# Reading the interface between a minibinder and a phage XkdN-like protein

The starting design was a 93-residue helical minibinder that laid its first helix against the target, a phage XkdN-like protein from Clostridia. All structures and binding effects described here came from computation rather than experiment.

Target sequence: MAKIIDITDKLNFEQKPQIKIKDTVLTVNDEAVALLEILPKLNGNVTPETISDMCNILFDESEMQKLKKLKLNFEDFTTLVQSAVELVAGGEEPGETATLATT

Starting binder sequence: SSSSSSAARARLLRILALMKFRLQILMLKKRRRAASTGDEEFRREAEEFIEELARMVERIERLAERLERGEDVDAREVRRLARDFRDIMRRRR

Folding the sequences together gives this model.
Amino acid sequence: MAKIIDITDKLNFEQKPQIKIKDTVLTVNDEAVALLEILPKLNGNVTPETISDMCNILFDESEMQKLKKLKLNFEDFTTLVQSAVELVAGGEEPGETATLATT
Amino acid sequence: SSSSSSAARARLLRILALMKFRLQILMLKKRRRAASTGDEEFRREAEEFIEELARMVERIERLAERLERGEDVDAREVRRLARDFRDIMRRRR
Repeated sequence: MAKIIDITDKLNFEQKPQIKIKDTVLTVNDEAVALLEILPKLNGNVTPETISDMCNILFDESEMQKLKKLKLNFEDFTTLVQSAVELVAGGEEPGETATLATT
Repeated sequence: SSSSSSAARARLLRILALMKFRLQILMLKKRRRAASTGDEEFRREAEEFIEELARMVERIERLAERLERGEDVDAREVRRLARDFRDIMRRRR
């Protein structure tokens, strides 16, 4: 019967998450493809290379230019990537760990 | 119960992966600090803490493996893990 299904009303099209650092706002890539690339890395060993790879997945070229201007040291850069990962991977919500313990 | 157990397992596995990620981030930061200092006592204390973090990662990995095999996991075990995780993360501050 129908070869075309319009699902526009079933989708949210929410704005992408953002991280603010002083006057700088970084938009994080939360697309499904990015999440599918991040999840396997969470299960592996985390090294500086892993963190760099995640950064390149989570921030497109224009965002990377903004990030480079901040001149973050290693610890701050790692904190930024950690925050971005948690935004897209469904990070720890308030009480999330305690909620799991009730099962 | 049967209809939602797979979804609950998947959520728990993702939470465990994020906990492990957080611990490994902390280990990476501590290793770099320890490598850059000449203070032997600070280095020794950092290495002991890193070992503590590594043991927590192993606990998480073992729990994740059991969940992936489909084993039922005691809620009390999960609560103890969550408490110990919170305690170790609090000490980093």

At the centre of the interface, binder Phe21 sat among target Leu42, Val46, Met54, Gln82 and Val85, flanked by the binder's nonpolar Leu18, Ile25 and Leu28. Along one edge, binder Lys20 and Gln24 hydrogen-bonded to the target backbone at Asn43, Gly44 and Val46. Along the other, binder Arg22 and Arg33 formed salt bridges with target Glu86 and Glu75.

Each round mutated the binder and compared the result with the baseline, the best design up to that point.

## Round 1: Arg14Phe/Gln24Phe

With Arg14Phe/Gln24Phe, the binder was predicted to bind far more loosely than the baseline, and the pair was dropped. Phe14 rested against target Leu39, Leu42 and Ala89, where arginine had made little contact. Phe24 lay against target Asn45 and Val46 but could not replace glutamine's hydrogen bonds to the backbone of Gly44 and Val46. Losing those bonds was a plausible cost, although neither mutation was tested alone.

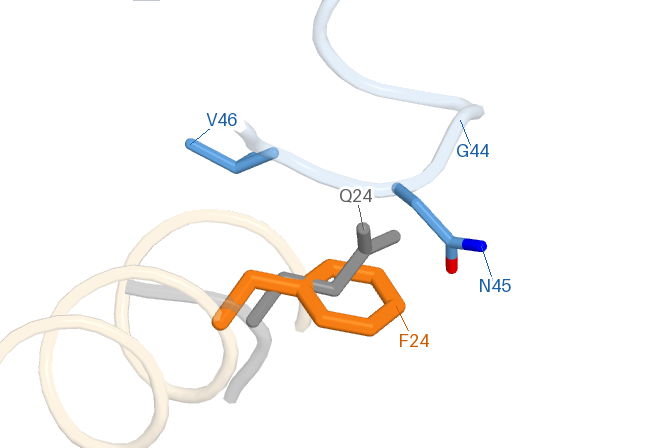
Gln24Phe beside target Gly44, Asn45 and Val46, with the old side chain in gray, the new in orange and target residues in blue. Throughout, dashed lines are the polar contacts of just the one model drawn; the text follows the consensus of the predictions, so the two can differ.

## Round 2: Lys29Arg

With Lys29Arg in place, the target was predicted to be engaged about as well as by the baseline, so lysine stayed. Lysine had touched target Glu75 and Thr78 and hydrogen-bonded to Thr79. Arginine added bonds to Thr78 and the Glu75 backbone, a richer network that brought no evident advantage.

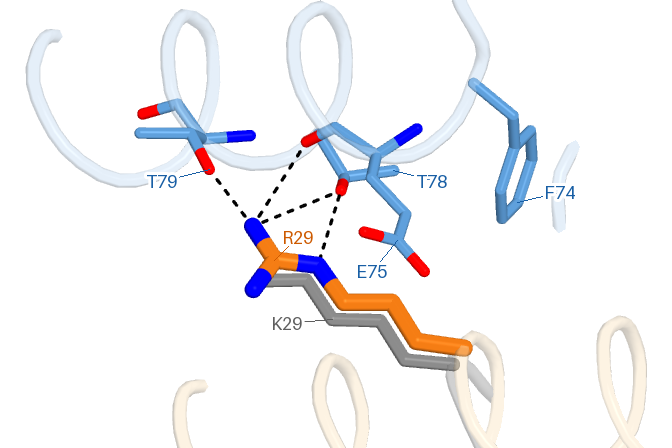
Lys29Arg with target Phe74, Glu75, Thr78 and Thr79.

## Round 3: Arg22Asn

The binder was altered by Arg22Asn. Its predicted grip stayed much as it was, and arginine was retained. The salt bridge to target Glu86 gave way to hydrogen bonds with Gln82 and Glu86, suggesting that a well-placed neutral amide could stand in for the charge.

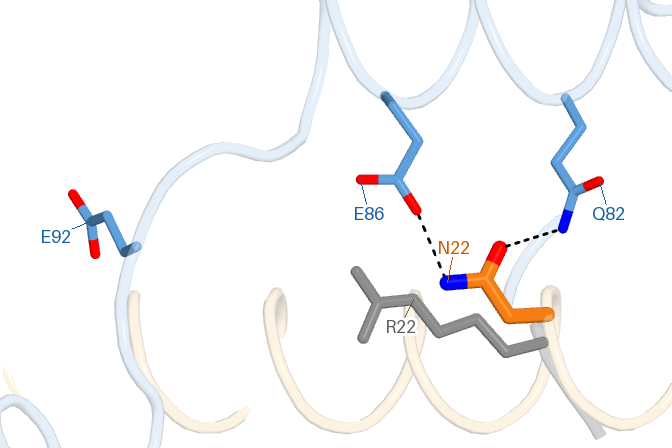
Arg22Asn with target Gln82, Glu86 and Glu92.

## Round 4: Arg32Glu

As for Arg32Glu, the binder was expected to bind much like the baseline, which was left unchanged. Both side chains leaned on target Phe74. Since reversing the charge made little difference, this contact probably did not depend on a positive residue.

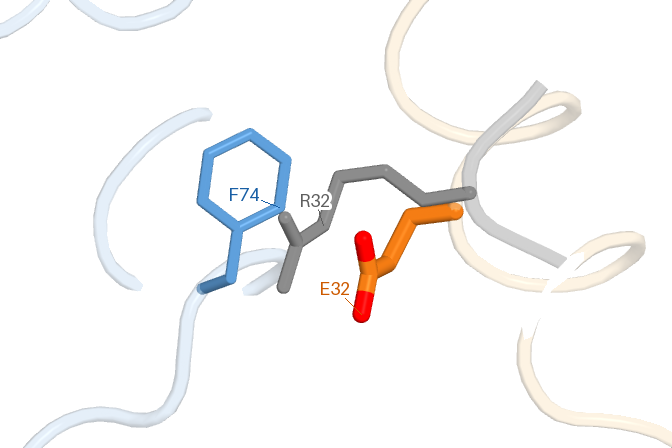
Arg32Glu beside target Phe74.

## Round 5: Ile25Val/Arg32His

With Ile25Val/Arg32His in place, the modelled binder engaged the target better and became the new baseline. Ile25 had contacted target Ile51 and Thr78, whereas the smaller valine settled against Gln82. His32 kept arginine's contact with target Phe74. A smaller side chain may have seated the helix more comfortably, or the histidine ring may have suited its aromatic neighbour, but the credit could not be divided.

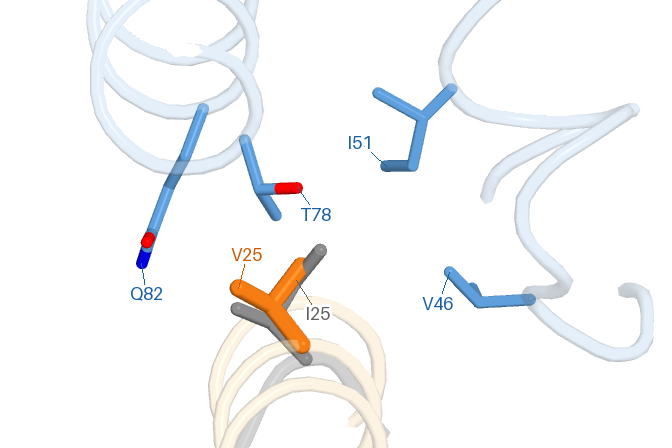
Ile25Val with target Val46, Ile51, Thr78 and Gln82.

## Round 6: Lys20Val/His32Leu

The binder was changed by Lys20Val/His32Leu. Its predicted grip loosened greatly, and both mutations were discarded. Leu32 still met target Phe74, but Val20 only grazed Leu42 and lacked lysine's hydrogen bond to the Asn43 backbone. Binder Arg14 and Gln24 also lost backbone bonds, to target Ala89 and Gly44 respectively. This pointed toward the loss of lysine's reach and polar tip, without clearing Leu32.

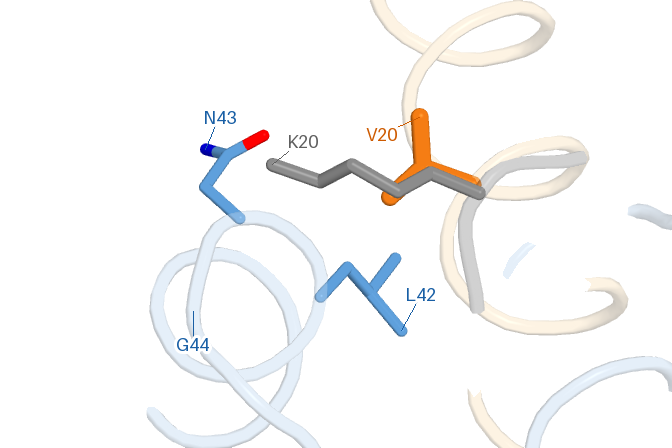
Lys20Val with target Leu42, Asn43 and Gly44.

## Round 7: Arg22Leu

Given Arg22Leu, the binder was predicted to bind more loosely, so the baseline stood. Leucine lay against target Gln82 and Glu86 but offered neither arginine's salt bridge nor asparagine's hydrogen bonds. Binder Leu18 also lost touch with target Ala89, and binder Phe21 with Gln82. This polar patch appeared to need a polar partner.

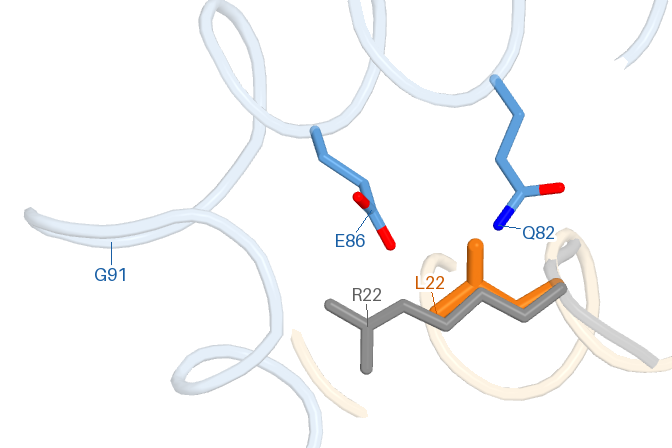
Arg22Leu with target Gln82, Glu86 and Gly91.

## Round 8: Ala17Val/Arg22Tyr

With Ala17Val/Arg22Tyr in place, predicted engagement was far worse, and the pair was set aside. Val17 added target Asn43 to alanine's contact with Leu42. Tyr22 traded the salt bridge for a hydrogen bond to target Glu86 and reached Pro94. Meanwhile, binder Leu18 left target Leu42, and binder Arg14 lost its bond to Ala89. Bulk at either position may have disturbed the fit, and a bond to Glu86 was not enough to preserve it.

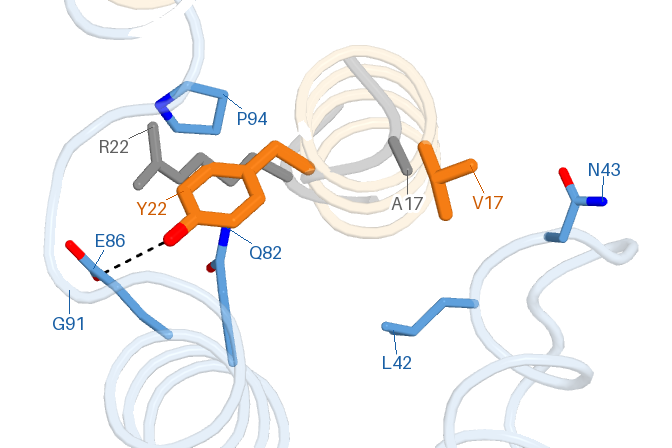
Ala17Val/Arg22Tyr with target Leu42, Asn43, Gln82, Glu86, Gly91 and Pro94.

## Round 9: Val78Ile

The binder's third helix was altered by Val78Ile. The computed grip remained about the same, and valine stayed. Valine had only brushed target Thr97, while isoleucine rested on Ala98. This small nonpolar contact near the target's C-terminus seemed to count for little.

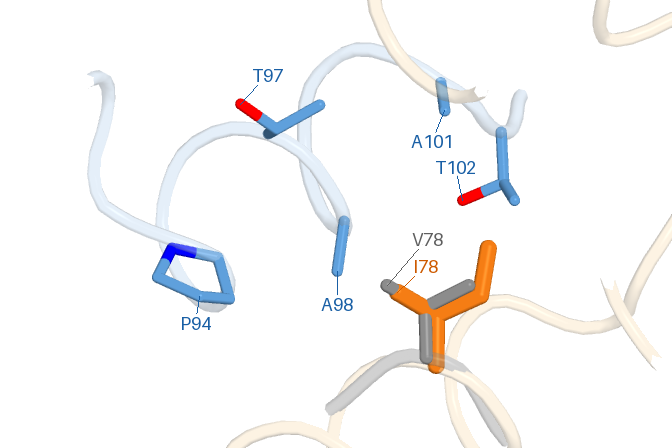
Val78Ile with target Pro94, Thr97, Ala98, Ala101 and Thr102.

## Round 10: Lys29Gln

With Lys29Gln, the binder was predicted to bind more tightly, and the mutation joined Val25 and His32 in the baseline. Lysine had touched target Thr78 and hydrogen-bonded to Thr79. Glutamine bonded to both threonines and the Glu75 backbone, while binder Arg22 gained contact with target Gln82.

Arginine had made the same bonds in round 2 without benefit, so the bonds alone did not explain the gain. The shorter, neutral amide may have fitted better, though the two were tested on different baselines.

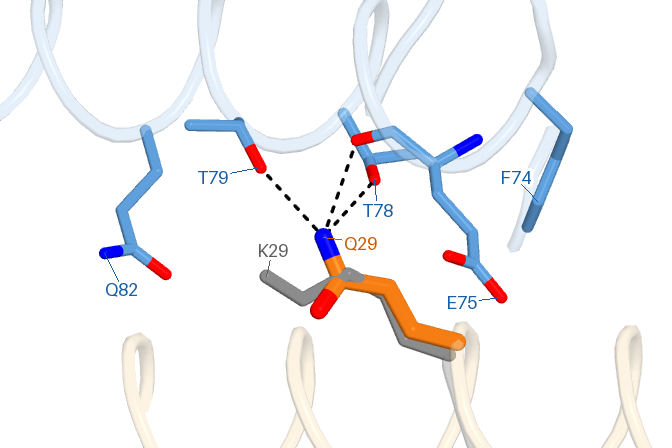
Lys29Gln with target Phe74, Glu75, Thr78, Thr79 and Gln82.

## Round 11: Ser3Thr/Gln29Tyr

With Ser3Thr/Gln29Tyr in place, the target was predicted to be engaged far less well, and neither mutation was kept. Binder position 3, in a loop, made no lasting target contact in either form. Tyr29 touched target Glu75 but lost all of glutamine's hydrogen bonds, and binder Leu28 moved from target Phe74 toward Ile51. The bulky ring was the likelier cause.

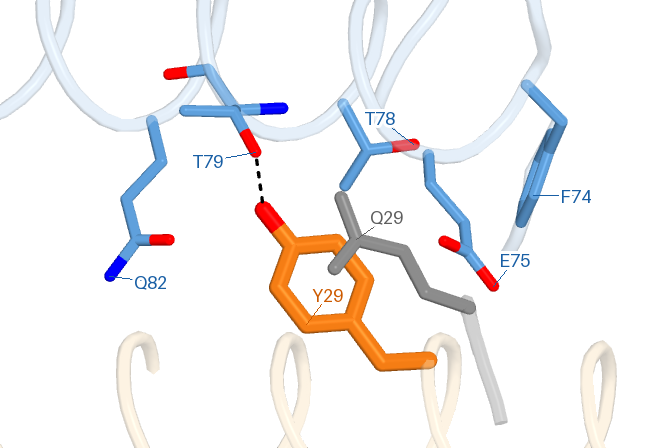
Gln29Tyr with target Phe74, Glu75, Thr78, Thr79 and Gln82.

## Round 12: Arg14His/Met19Glu

The binder was modified by Arg14His/Met19Glu. Its predicted grip was essentially unchanged, and the baseline stood. His14 gave up arginine's contact with target Leu39 but preserved the bond to the Ala89 backbone. Glu19 hydrogen-bonded to target Thr97, where methionine had had no regular partner. Lost contacts at binder Leu18 and Arg22 may have offset that addition.

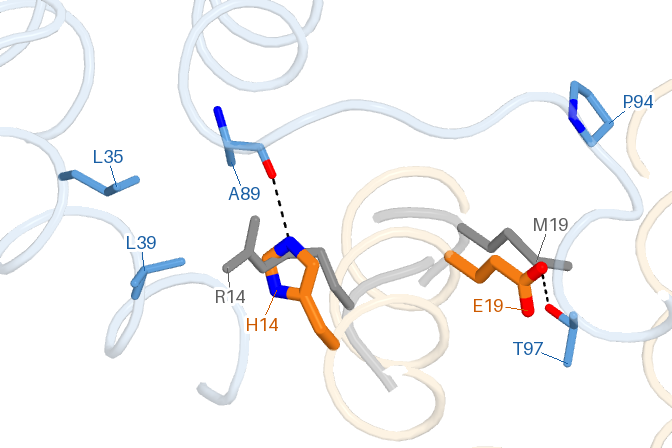
Arg14His/Met19Glu with target Leu35, Leu39, Ala89, Pro94 and Thr97.

## Round 13: Phe21Tyr/Gln29Ser

Carrying Phe21Tyr/Gln29Ser, the binder was expected to bind far more loosely, and the pair was dropped. Tyr21 kept most of phenylalanine's neighbours, apart from target Ile51, but brought a hydroxyl into a largely nonpolar pocket. Ser29 made only glancing contact with target Phe74 and Glu75, apparently too short for glutamine's hydrogen bonds. Either change could have been costly.

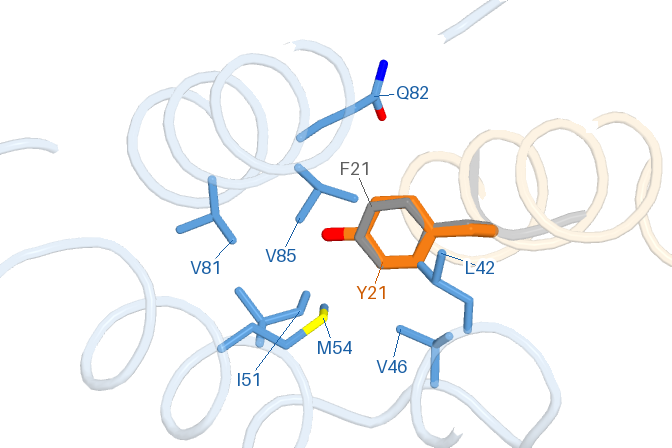
Phe21Tyr with target Leu42, Val46, Ile51, Met54, Val81, Gln82 and Val85.

## Round 14: Phe21Leu/Val78Tyr

With Phe21Leu/Val78Tyr in place, predicted engagement roughly matched the baseline, which was retained. Leu21 no longer reached target Ile51 or Met54 but still met Leu42, Val46, Gln82 and Val85. Tyr78 skimmed target Pro94, Gly95 and Leu100, where valine had made no lasting contact. Binder Gln24 exchanged its bond to target Val46 for one to Asn45. The pocket seemed to accept a smaller nonpolar residue, at least in this pairing.

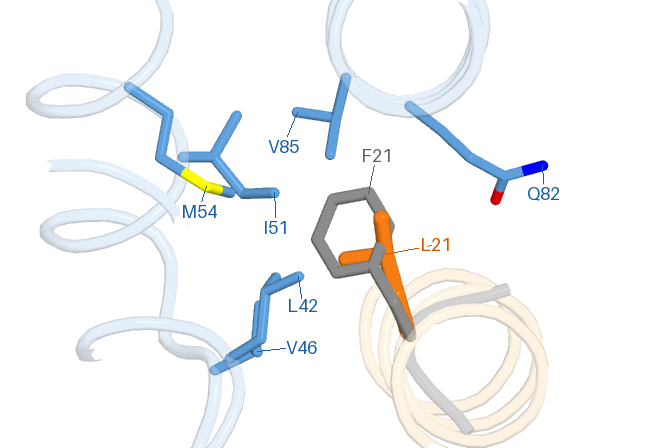
Phe21Leu with target Leu42, Val46, Ile51, Met54, Gln82 and Val85.

## Round 15: Met19Phe/Arg33Phe

The binder was altered by Met19Phe/Arg33Phe. Its modelled grip stayed about level, and the pair was not adopted. Phe19, like methionine, found no consistent partner. Phe33 gave up the salt bridge to target Glu75 and formed nothing in its place, suggesting that this bridge was dispensable.

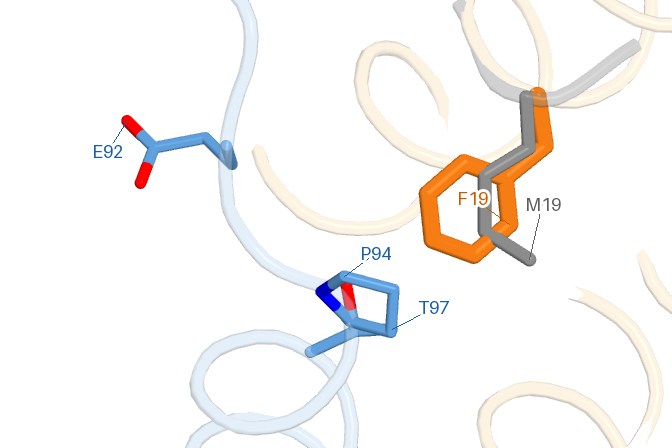
Met19Phe with target Glu92, Pro94 and Thr97.

## Round 16: Ser4Lys

As for Ser4Lys, the binder was predicted to bind much like the baseline, so serine stayed. Neither residue held a contact with the target from this N-terminal loop, which probably left the added charge little to act on.

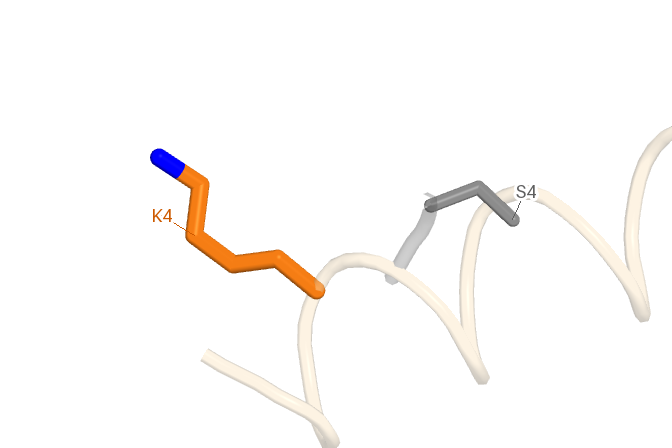
Ser4Lys, with the old binder laid onto the new pose and no target residue close enough to be drawn.

## Round 17: Leu28Ala/Arg33Glu

With Leu28Ala/Arg33Glu in place, the target was predicted to be engaged less well, and the pair was discarded. Leu28 had spanned target Val46, Thr47, Pro48 and Phe74, of which alanine kept only Phe74. Glu33 replaced the salt bridge with a negative charge close to target Glu75. The pose shifted, and binder Leu18, Lys20 and Phe21 lost contacts. Given round 15, reduced packing or charge repulsion seemed a likelier cause than the missing bridge.

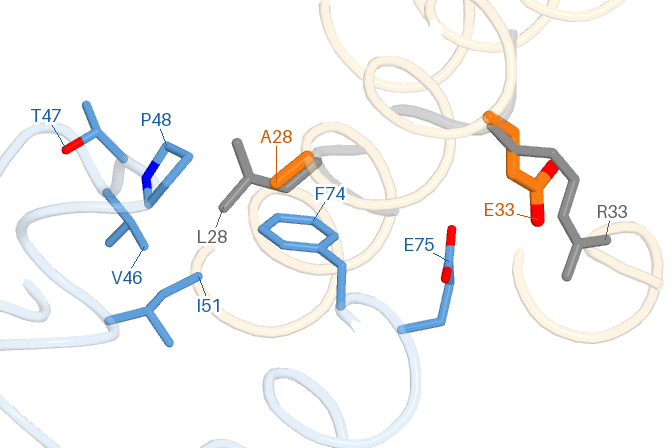
Leu28Ala/Arg33Glu with target Val46, Thr47, Pro48, Ile51, Phe74 and Glu75.

## Round 18: Ala17Glu/Gln29Lys

The binder was changed by Ala17Glu/Gln29Lys. Its predicted grip loosened greatly, and the baseline stood. Glu17, like alanine, only brushed target Leu42 and Asn43. Lys29 kept the bond to target Thr79 but lost those to Thr78 and the Glu75 backbone, undoing round 10. The drop exceeded that round's gain, so Glu17 probably contributed, although its contacts did not show how.

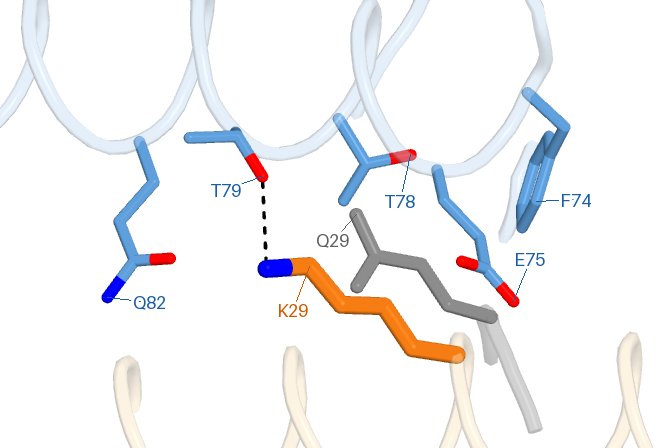
Gln29Lys with target Phe74, Glu75, Thr78, Thr79 and Gln82.

## The final design

The best design was the baseline set in round 10, carrying Ile25Val/Lys29Gln/Arg32His. It was predicted to bind far better than the starting design, and its interface was modelled with confidence.

Final binder sequence: SSSSSSAARARLLRILALMKFRLQVLMLQKRHRAASTGDEEFRREAEEFIEELARMVERIERLAERLERGEDVDAREVRRLARDFRDIMRRRR

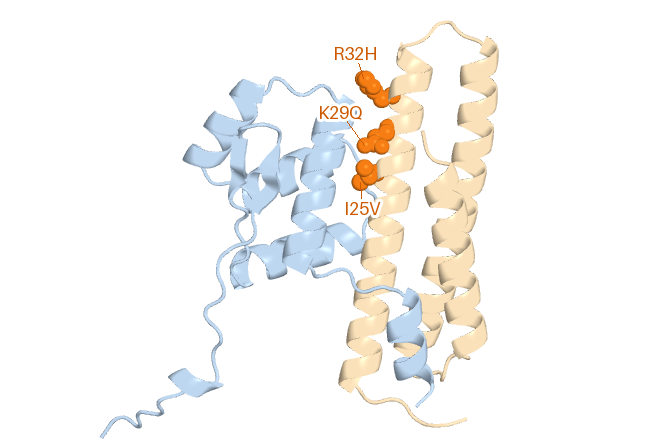
The whole final complex, with the target in pale blue, the binder in pale orange and the side chains that differ from the start as orange spheres.

## What this target wants from a binder

The predictions favored a nonpolar strip on the binder's first helix. It comprised Leu18 against target Leu42 and Ala89, phenylalanine or perhaps leucine in the pocket at position 21, and Leu28 between target Val46 and Phe74. Val25 and His32 were favored as a pair.

Around that strip, they favored polar side chains of suitable reach. Binder Lys20 and Gln24 bonded to the target backbone from Asn43 to Val46, and arginine or histidine at position 14 to that of Ala89. Arginine or asparagine at binder position 22 suited target Glu86. The clearest single gain was binder Gln29, facing target Glu75, Thr78 and Thr79. Changes at binder positions 4, 19 and 78 made little predicted difference.

The predictions argued against leucine at binder position 22. Less certainly, because the mutations came in pairs, they disfavored nonpolar replacements at 20 and 24, larger residues at 17, tyrosine at 21, 22 or 29, serine at 29, alanine at 28, and a negative charge at 33 beside target Glu75.